Target, Peptidase M23 from Actinomycetes: MPRADQVLTAQEGIKLANACTTKKSDPSWHWMGNYGSVYDVVNVANSRGVGVGGLVTIPNASGGGLIPTFMYY

Starting minibinder: SNLSISPEDLLVMIEQGKIANEYVKKKDPKEAKKISKEFRKLRKLILKGKVKTDKDILKVIDKLLKLLPKIKKVMKDDPQIVKFVEVAEDILNQ

Folding the sequences together gives this model.
Amino acid sequence: MPRADQVLTAQEGIKLANACTTKKSDPSWHWMGNYGSVYDVVNVANSRGVGVGGLVTIPNASGGGLIPTFMYY
Amino acid sequence: SNLSISPEDLLVMIEQGKIANEYVKKKDPKEAKKISKEFRKLRKLILKGKVKTDKDILKVIDKLLKLLPKIKKVMKDDPQIVKFVEVAEDILNQ
């Protein structure tokens, strides 16, 4: 699980999303870290087939581009 | 440990709660201050190494699950913030 202050690249997020050793467990919400752009979030979501209903972000109050992200998979 | 949630995971959930509480601050700054004080207490407990056993982790989870609904109550008209908090609660209920 990434740290609360950790910023991930898309590649780091894809690696995190694909670290599940089995895809047969029931889906659940995962903390996916923070990202610097919406492109990185979308790339991670697409790598696991996560649609808009399984993607939750919060508006970044800092204006610095940090995007806290949860995904359902 | 038999729990799927670690003290480090609890620090993540606390920080997510603090981010959501910045939105509470805009609507009800007195409530946000009370909530922030509770998050600081829990974070301090973890950082001092006082959350080690499964029993300690469950106590922090219980306190977080009582604190997060207070954010949702203030933010009930903001569906994005409500959903964000609900996802955090779902993770804690694992």

All structures and binding effects here are computed predictions that only experiments could confirm.

## Mutant 1: F84Y

Problem: Binder F84, on helix 4, rests against target V56, I58, P68 and F70. What does adding a hydroxyl with F84Y do?

Solution: The edit is predicted to stabilize the complex greatly, and this mutant becomes the parent, the design on which further edits build. Y84 keeps target V56, I58 and F70 and trades P68 for T57. The ring probably preserves hydrophobic packing while its polar tip suits the edge of the patch.

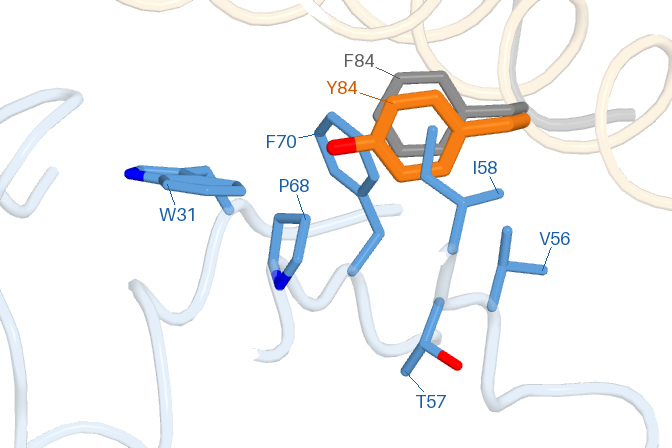
F84Y with target W31, V56, T57, I58, P68 and F70, showing the old side chain in gray, the new in orange and target residues in blue. Here and below, any dashes link polar atoms that lie close in one sampled model; the text follows the consensus of the predictions, so the two can differ.

## Mutant 2: Q80N

Problem: On helix 4, Q80 hydrogen-bonds to the backbone of target T57 and lies against I58. How does the shorter amide of Q80N fare?

Solution: It is predicted to destabilize the complex, so Q80 stays. N80 loses the hydrogen bond and only grazes I58, while binder M13 loses target F70. Asparagine is probably too short to reach the backbone.

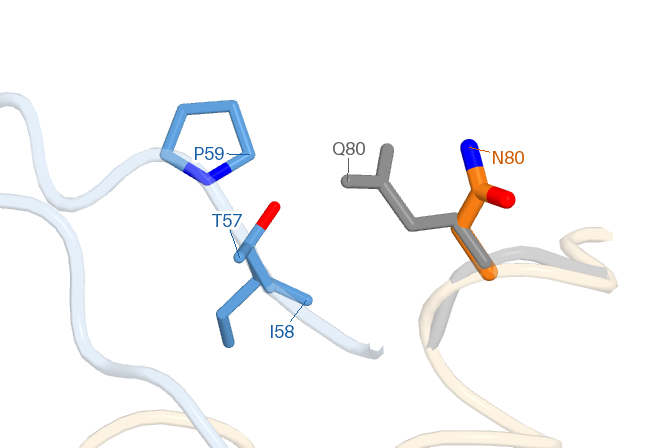
Q80N with target T57, I58 and P59.

## Mutant 3: Y23L

Problem: Y23, on helix 1, hydrogen-bonds to the backbone of target P59 and contacts A61. What follows from Y23L?

Solution: Strong destabilization is predicted, and the parent stands. The mutant cannot be placed reliably on the target, so its contacts are unknown. Losing the hydroxyl that bonds to P59 is a plausible cause.

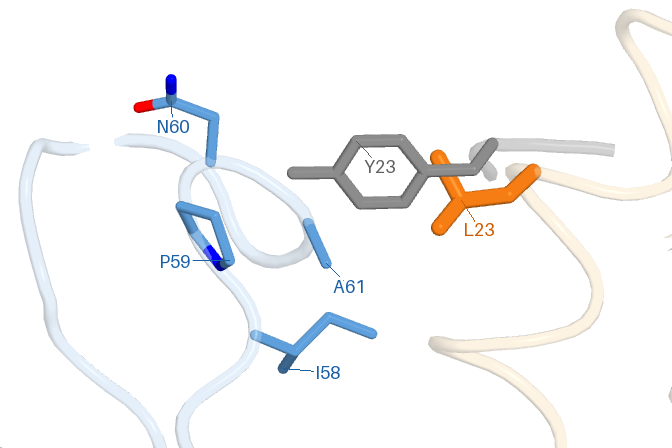
Y23L with target I58, P59, N60 and A61.

## Mutant 4: Q94W

Problem: Q94, in the binder's terminal loop, has no consistent contact with the target. What happens when Q94W puts a large aromatic group there?

Solution: Tryptophan is predicted to destabilize the complex greatly and is dropped. W94 finds no lasting partner either, so the contacts do not explain the result.

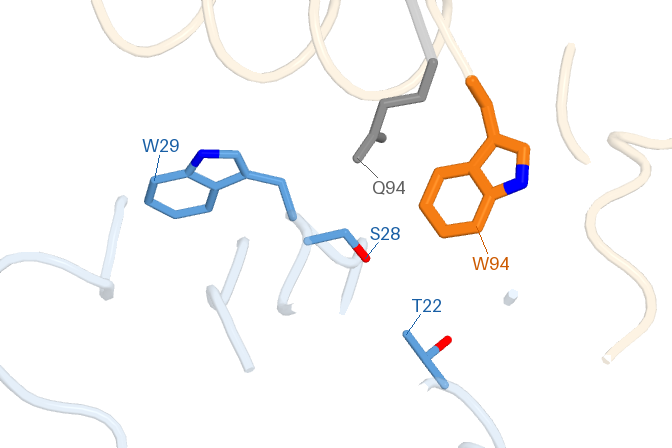
Q94W with target T22, S28 and W29.

## Mutant 5: L11M

Problem: L11, on helix 1, just brushes target A4. What is the effect of the more flexible side chain in L11M?

Solution: The complex is predicted to be destabilized, and L11 remains. M11 makes no persistent target contact. So faint a loss explains little, and leucine may instead help support the binder's own fold.

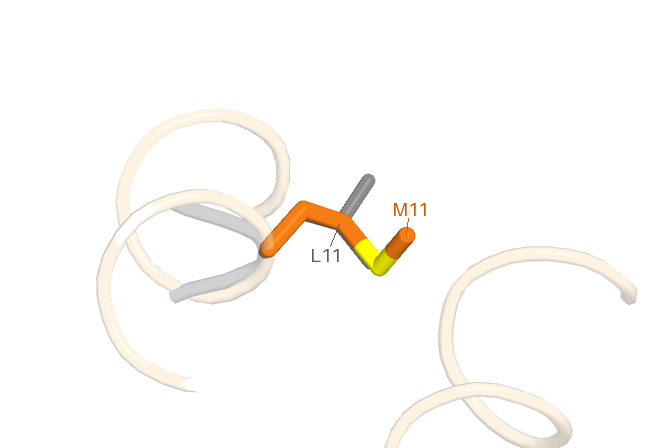
L11M, with no target residue near enough to draw.

## Mutant 6: D9E

Problem: D9, on helix 1, sits against target M1. D9E keeps the charge and adds a methylene group; what results?

Solution: This small edit is predicted to destabilize the complex strongly and is not kept. E9 still meets M1, but binder M13 loses target F70. The extra length may shift how helix 1 sits.

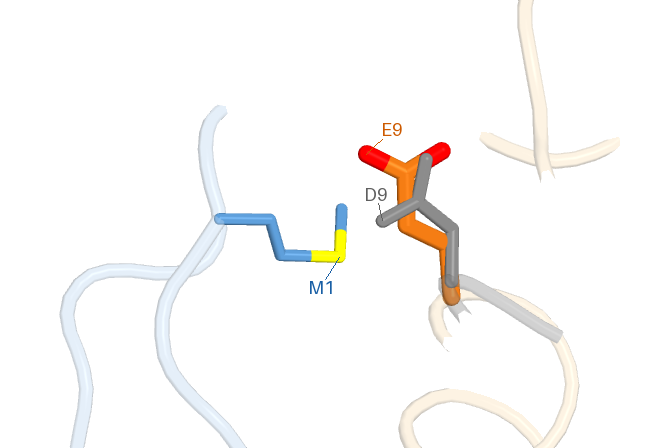
D9E with target M1.

## Mutant 7: V87I

Problem: V87, on helix 4, nestles among target W29, V56 and F70. How does this patch respond to the extra carbon of V87I?

Solution: The prediction is a large destabilization, so valine stays. No trustworthy bound arrangement emerges from which to read contacts. Valine may already fill the available space.

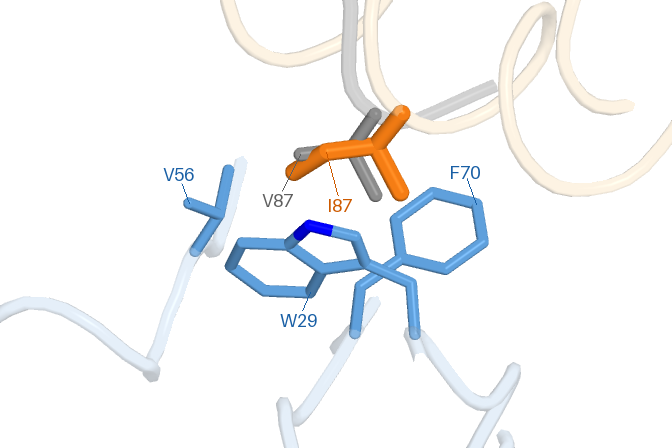
V87I with target W29, V56 and F70.

## Mutant 8: I19V

Problem: I19, on helix 1, leans on target I58. What does removing a carbon with I19V do?

Solution: Predicted stability is essentially unchanged, and the parent keeps I19. V19 retains I58 and also meets target N60, suggesting that either branched side chain can serve here.

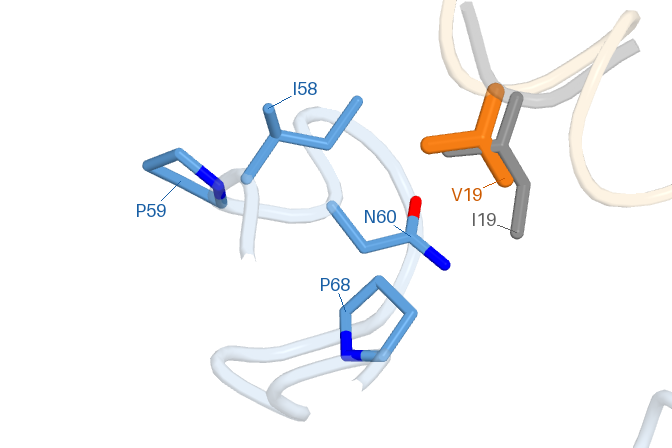
I19V with target I58, P59, N60 and P68.

## Mutant 9: E22Q

Problem: E22, on helix 1, makes only glancing contact with target A61. What comes of removing its charge with E22Q?

Solution: Glutamine is predicted to stabilize the complex and joins Y84 in the parent. Q22 now rests against A61, perhaps because a neutral amide is easier to withdraw from water than a carboxylate.

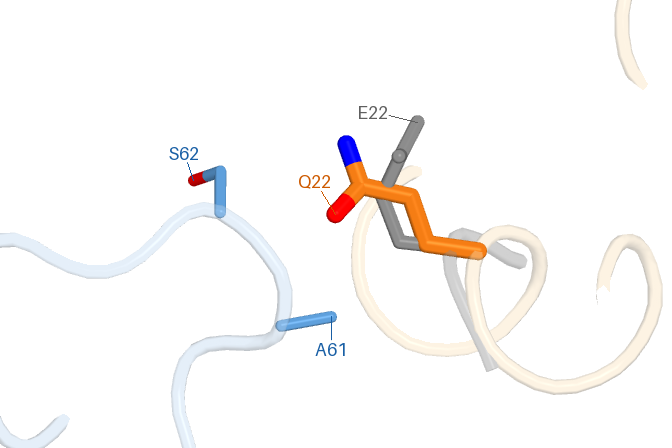
E22Q with target A61 and S62.

## Mutant 10: I81V

Problem: I81, on helix 4, contacts target I58. How does the smaller side chain of I81V compare?

Solution: Stabilization is predicted, making this mutant the new parent. V81 only skims I58, and binder I19 loses its contact with that residue. These losses do not explain the gain, though less bulk may let the helices settle more comfortably.

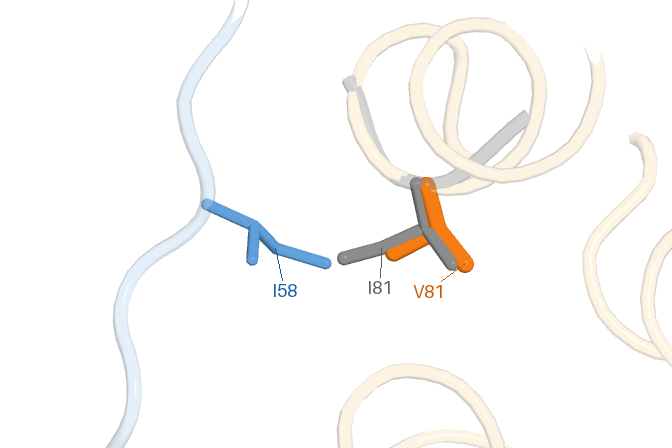
I81V with target I58.

## Mutant 11: Q22K

Problem: In the current parent, Q22 on helix 1 hydrogen-bonds to target S62. What does a positive charge, through Q22K, do?

Solution: Lysine is predicted to destabilize the complex, so Q22 stays. K22 keeps the S62 bond and adds contact with target A61, so the contacts offer no cause. Since glutamine outperforms both glutamate and lysine, the site may prefer a neutral group.

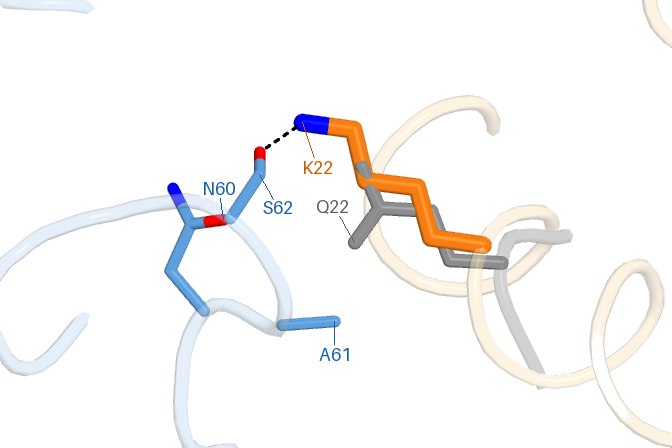
Q22K with target N60, A61 and S62.

## Mutant 12: I91M

Problem: I91, on helix 4, lies against target W29 and F70. How does the longer, unbranched side chain of I91M fare?

Solution: The complex is predicted to be greatly destabilized, and the edit is discarded. M91 keeps both partners and reaches target M1 and H30, but binder D90 loses W29. Methionine may spread further at the expense of a snug fit around W29.

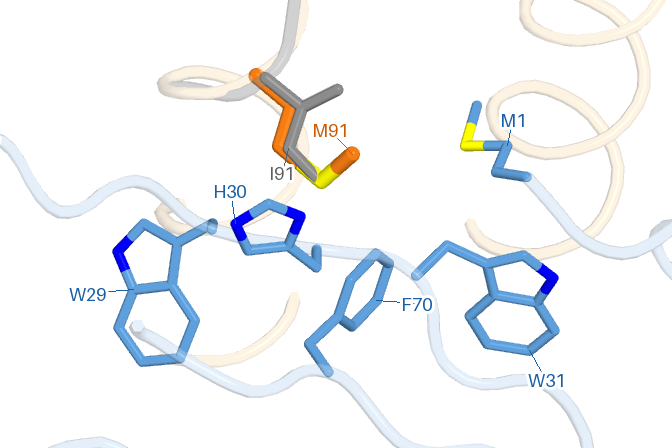
I91M with target M1, W29, H30, W31 and F70.

## Mutant 13: V12N

Problem: V12, on helix 1, is surrounded by target M1, R3, A4 and W31. What happens when V12N makes it polar?

Solution: Asparagine is predicted to destabilize the complex strongly, leaving the parent unchanged. N12 keeps M1, A4 and W31 and hydrogen-bonds to the backbone of target P2, but loses R3. Binder I19 also loses target N60. The new bond probably cannot repay the cost of burying an amide in largely nonpolar surroundings.

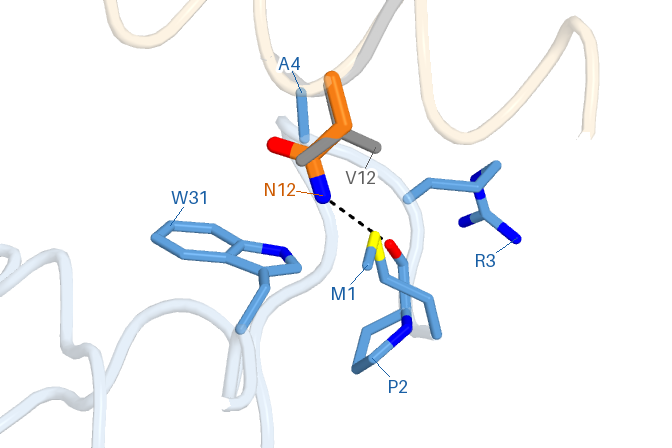
V12N with target M1, P2, R3, A4 and W31.

## Mutant 14: V81S

Problem: V81, on helix 4, lightly touches target I58. What does the still smaller, polar side chain of V81S do?

Solution: A large destabilization is predicted, and V81 is retained. The mutant's position on the target is too uncertain to assign contacts. Valine improves on isoleucine, but some hydrophobic bulk seems necessary, possibly to hold the binder's helices together.

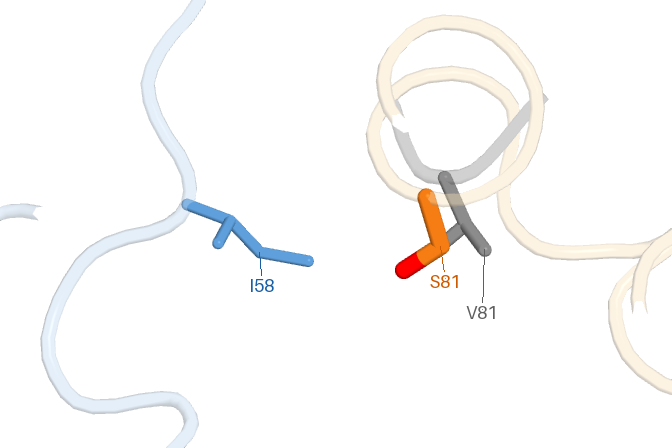
V81S with target I58.

## Mutant 15: Q94D

Problem: In this parent, the terminal Q94 brushes target S28 and W29. What follows from the shorter, acidic side chain of Q94D?

Solution: The edit is predicted to destabilize the complex greatly and is set aside. D94 keeps only a faint touch on S28. Both tryptophan and aspartate are costly here, and the sparse contacts leave the reason unclear.

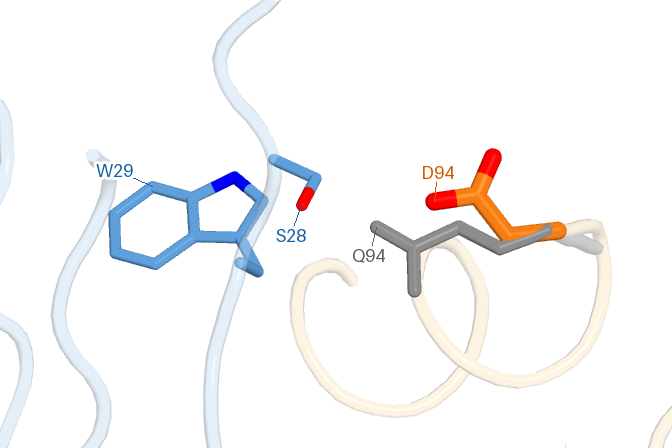
Q94D with target S28 and W29.

## Mutant 16: D9F

Problem: D9, on helix 1, still contacts target M1. What does D9F do by offering that methionine an aromatic partner?

Solution: Phenylalanine is predicted to destabilize the complex strongly, so D9 stays. F9 contacts M1, but binder V12 loses target M1 and R3, and binder K83 loses target W29. Meanwhile, binder Q22 and Y23 gain target A61, and binder V81 gains target I58. As with glutamate, a larger side chain may shift the binder's seating.

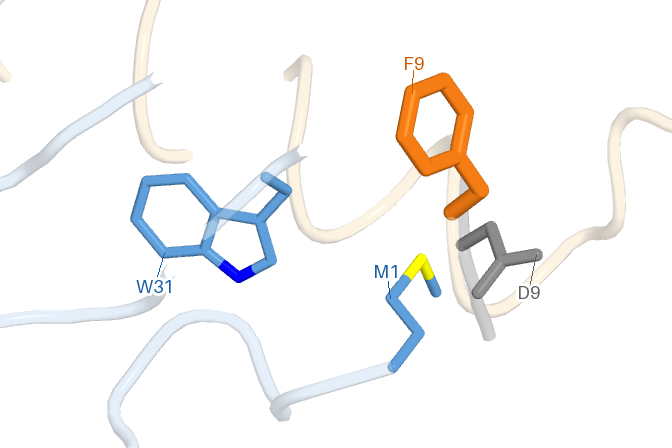
D9F with target M1 and W31.

## What this target wants

The best design carries E22Q+I81V+F84Y and is predicted to form a far more stable complex than the start, with a confidently modelled interface.

Final sequence: SNLSISPEDLLVMIEQGKIANQYVKKKDPKEAKKISKEFRKLRKLILKGKVKTDKDILKVIDKLLKLLPKIKKVMKDDPQVVKYVEVAEDILNQ

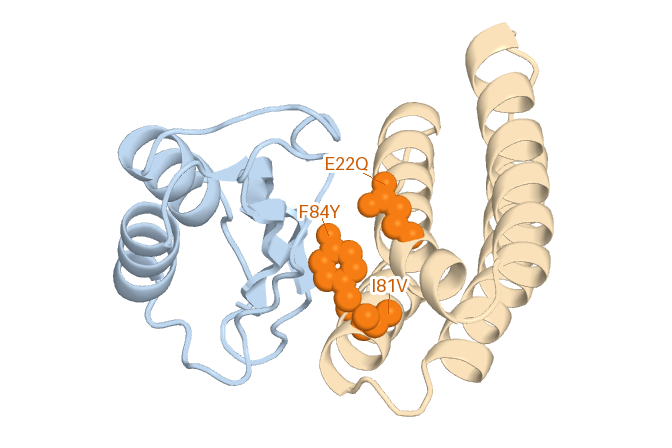
The whole final complex, with the target pale blue, the binder pale orange and the side chains of E22Q+I81V+F84Y as orange spheres.

The predictions favor closely fitted side chains on binder helices 1 and 4. On helix 4, aromatic Y84 and branched V87 and I91 cover the largely hydrophobic target surface of W29, V56, I58 and F70. On helix 1, nonpolar V12 fits between the target's N-terminus and W31, with the short D9 nearby. Binder M13, E15, Q16, K83 and D90 also make contact, but their preferences are untested.

Polar groups are favored where they can reach the target loop spanning T57 to S62. Binder Q80 and Y23 bond to the backbone of target T57 and P59 respectively, and neutral binder Q22 bonds to target S62. Binder position 81 does best with a small hydrophobic residue, while 19 accepts isoleucine or valine.

The predictions argue against longer or bulkier side chains at binder positions 9, 87 and 91, polar ones at 12 and 81, charge at 22, and losing the hydrogen bonds from 23 and 80. They also favor keeping L11 and Q94 despite their scant contact with the target. Added contacts alone are a poor guide to predicted stability.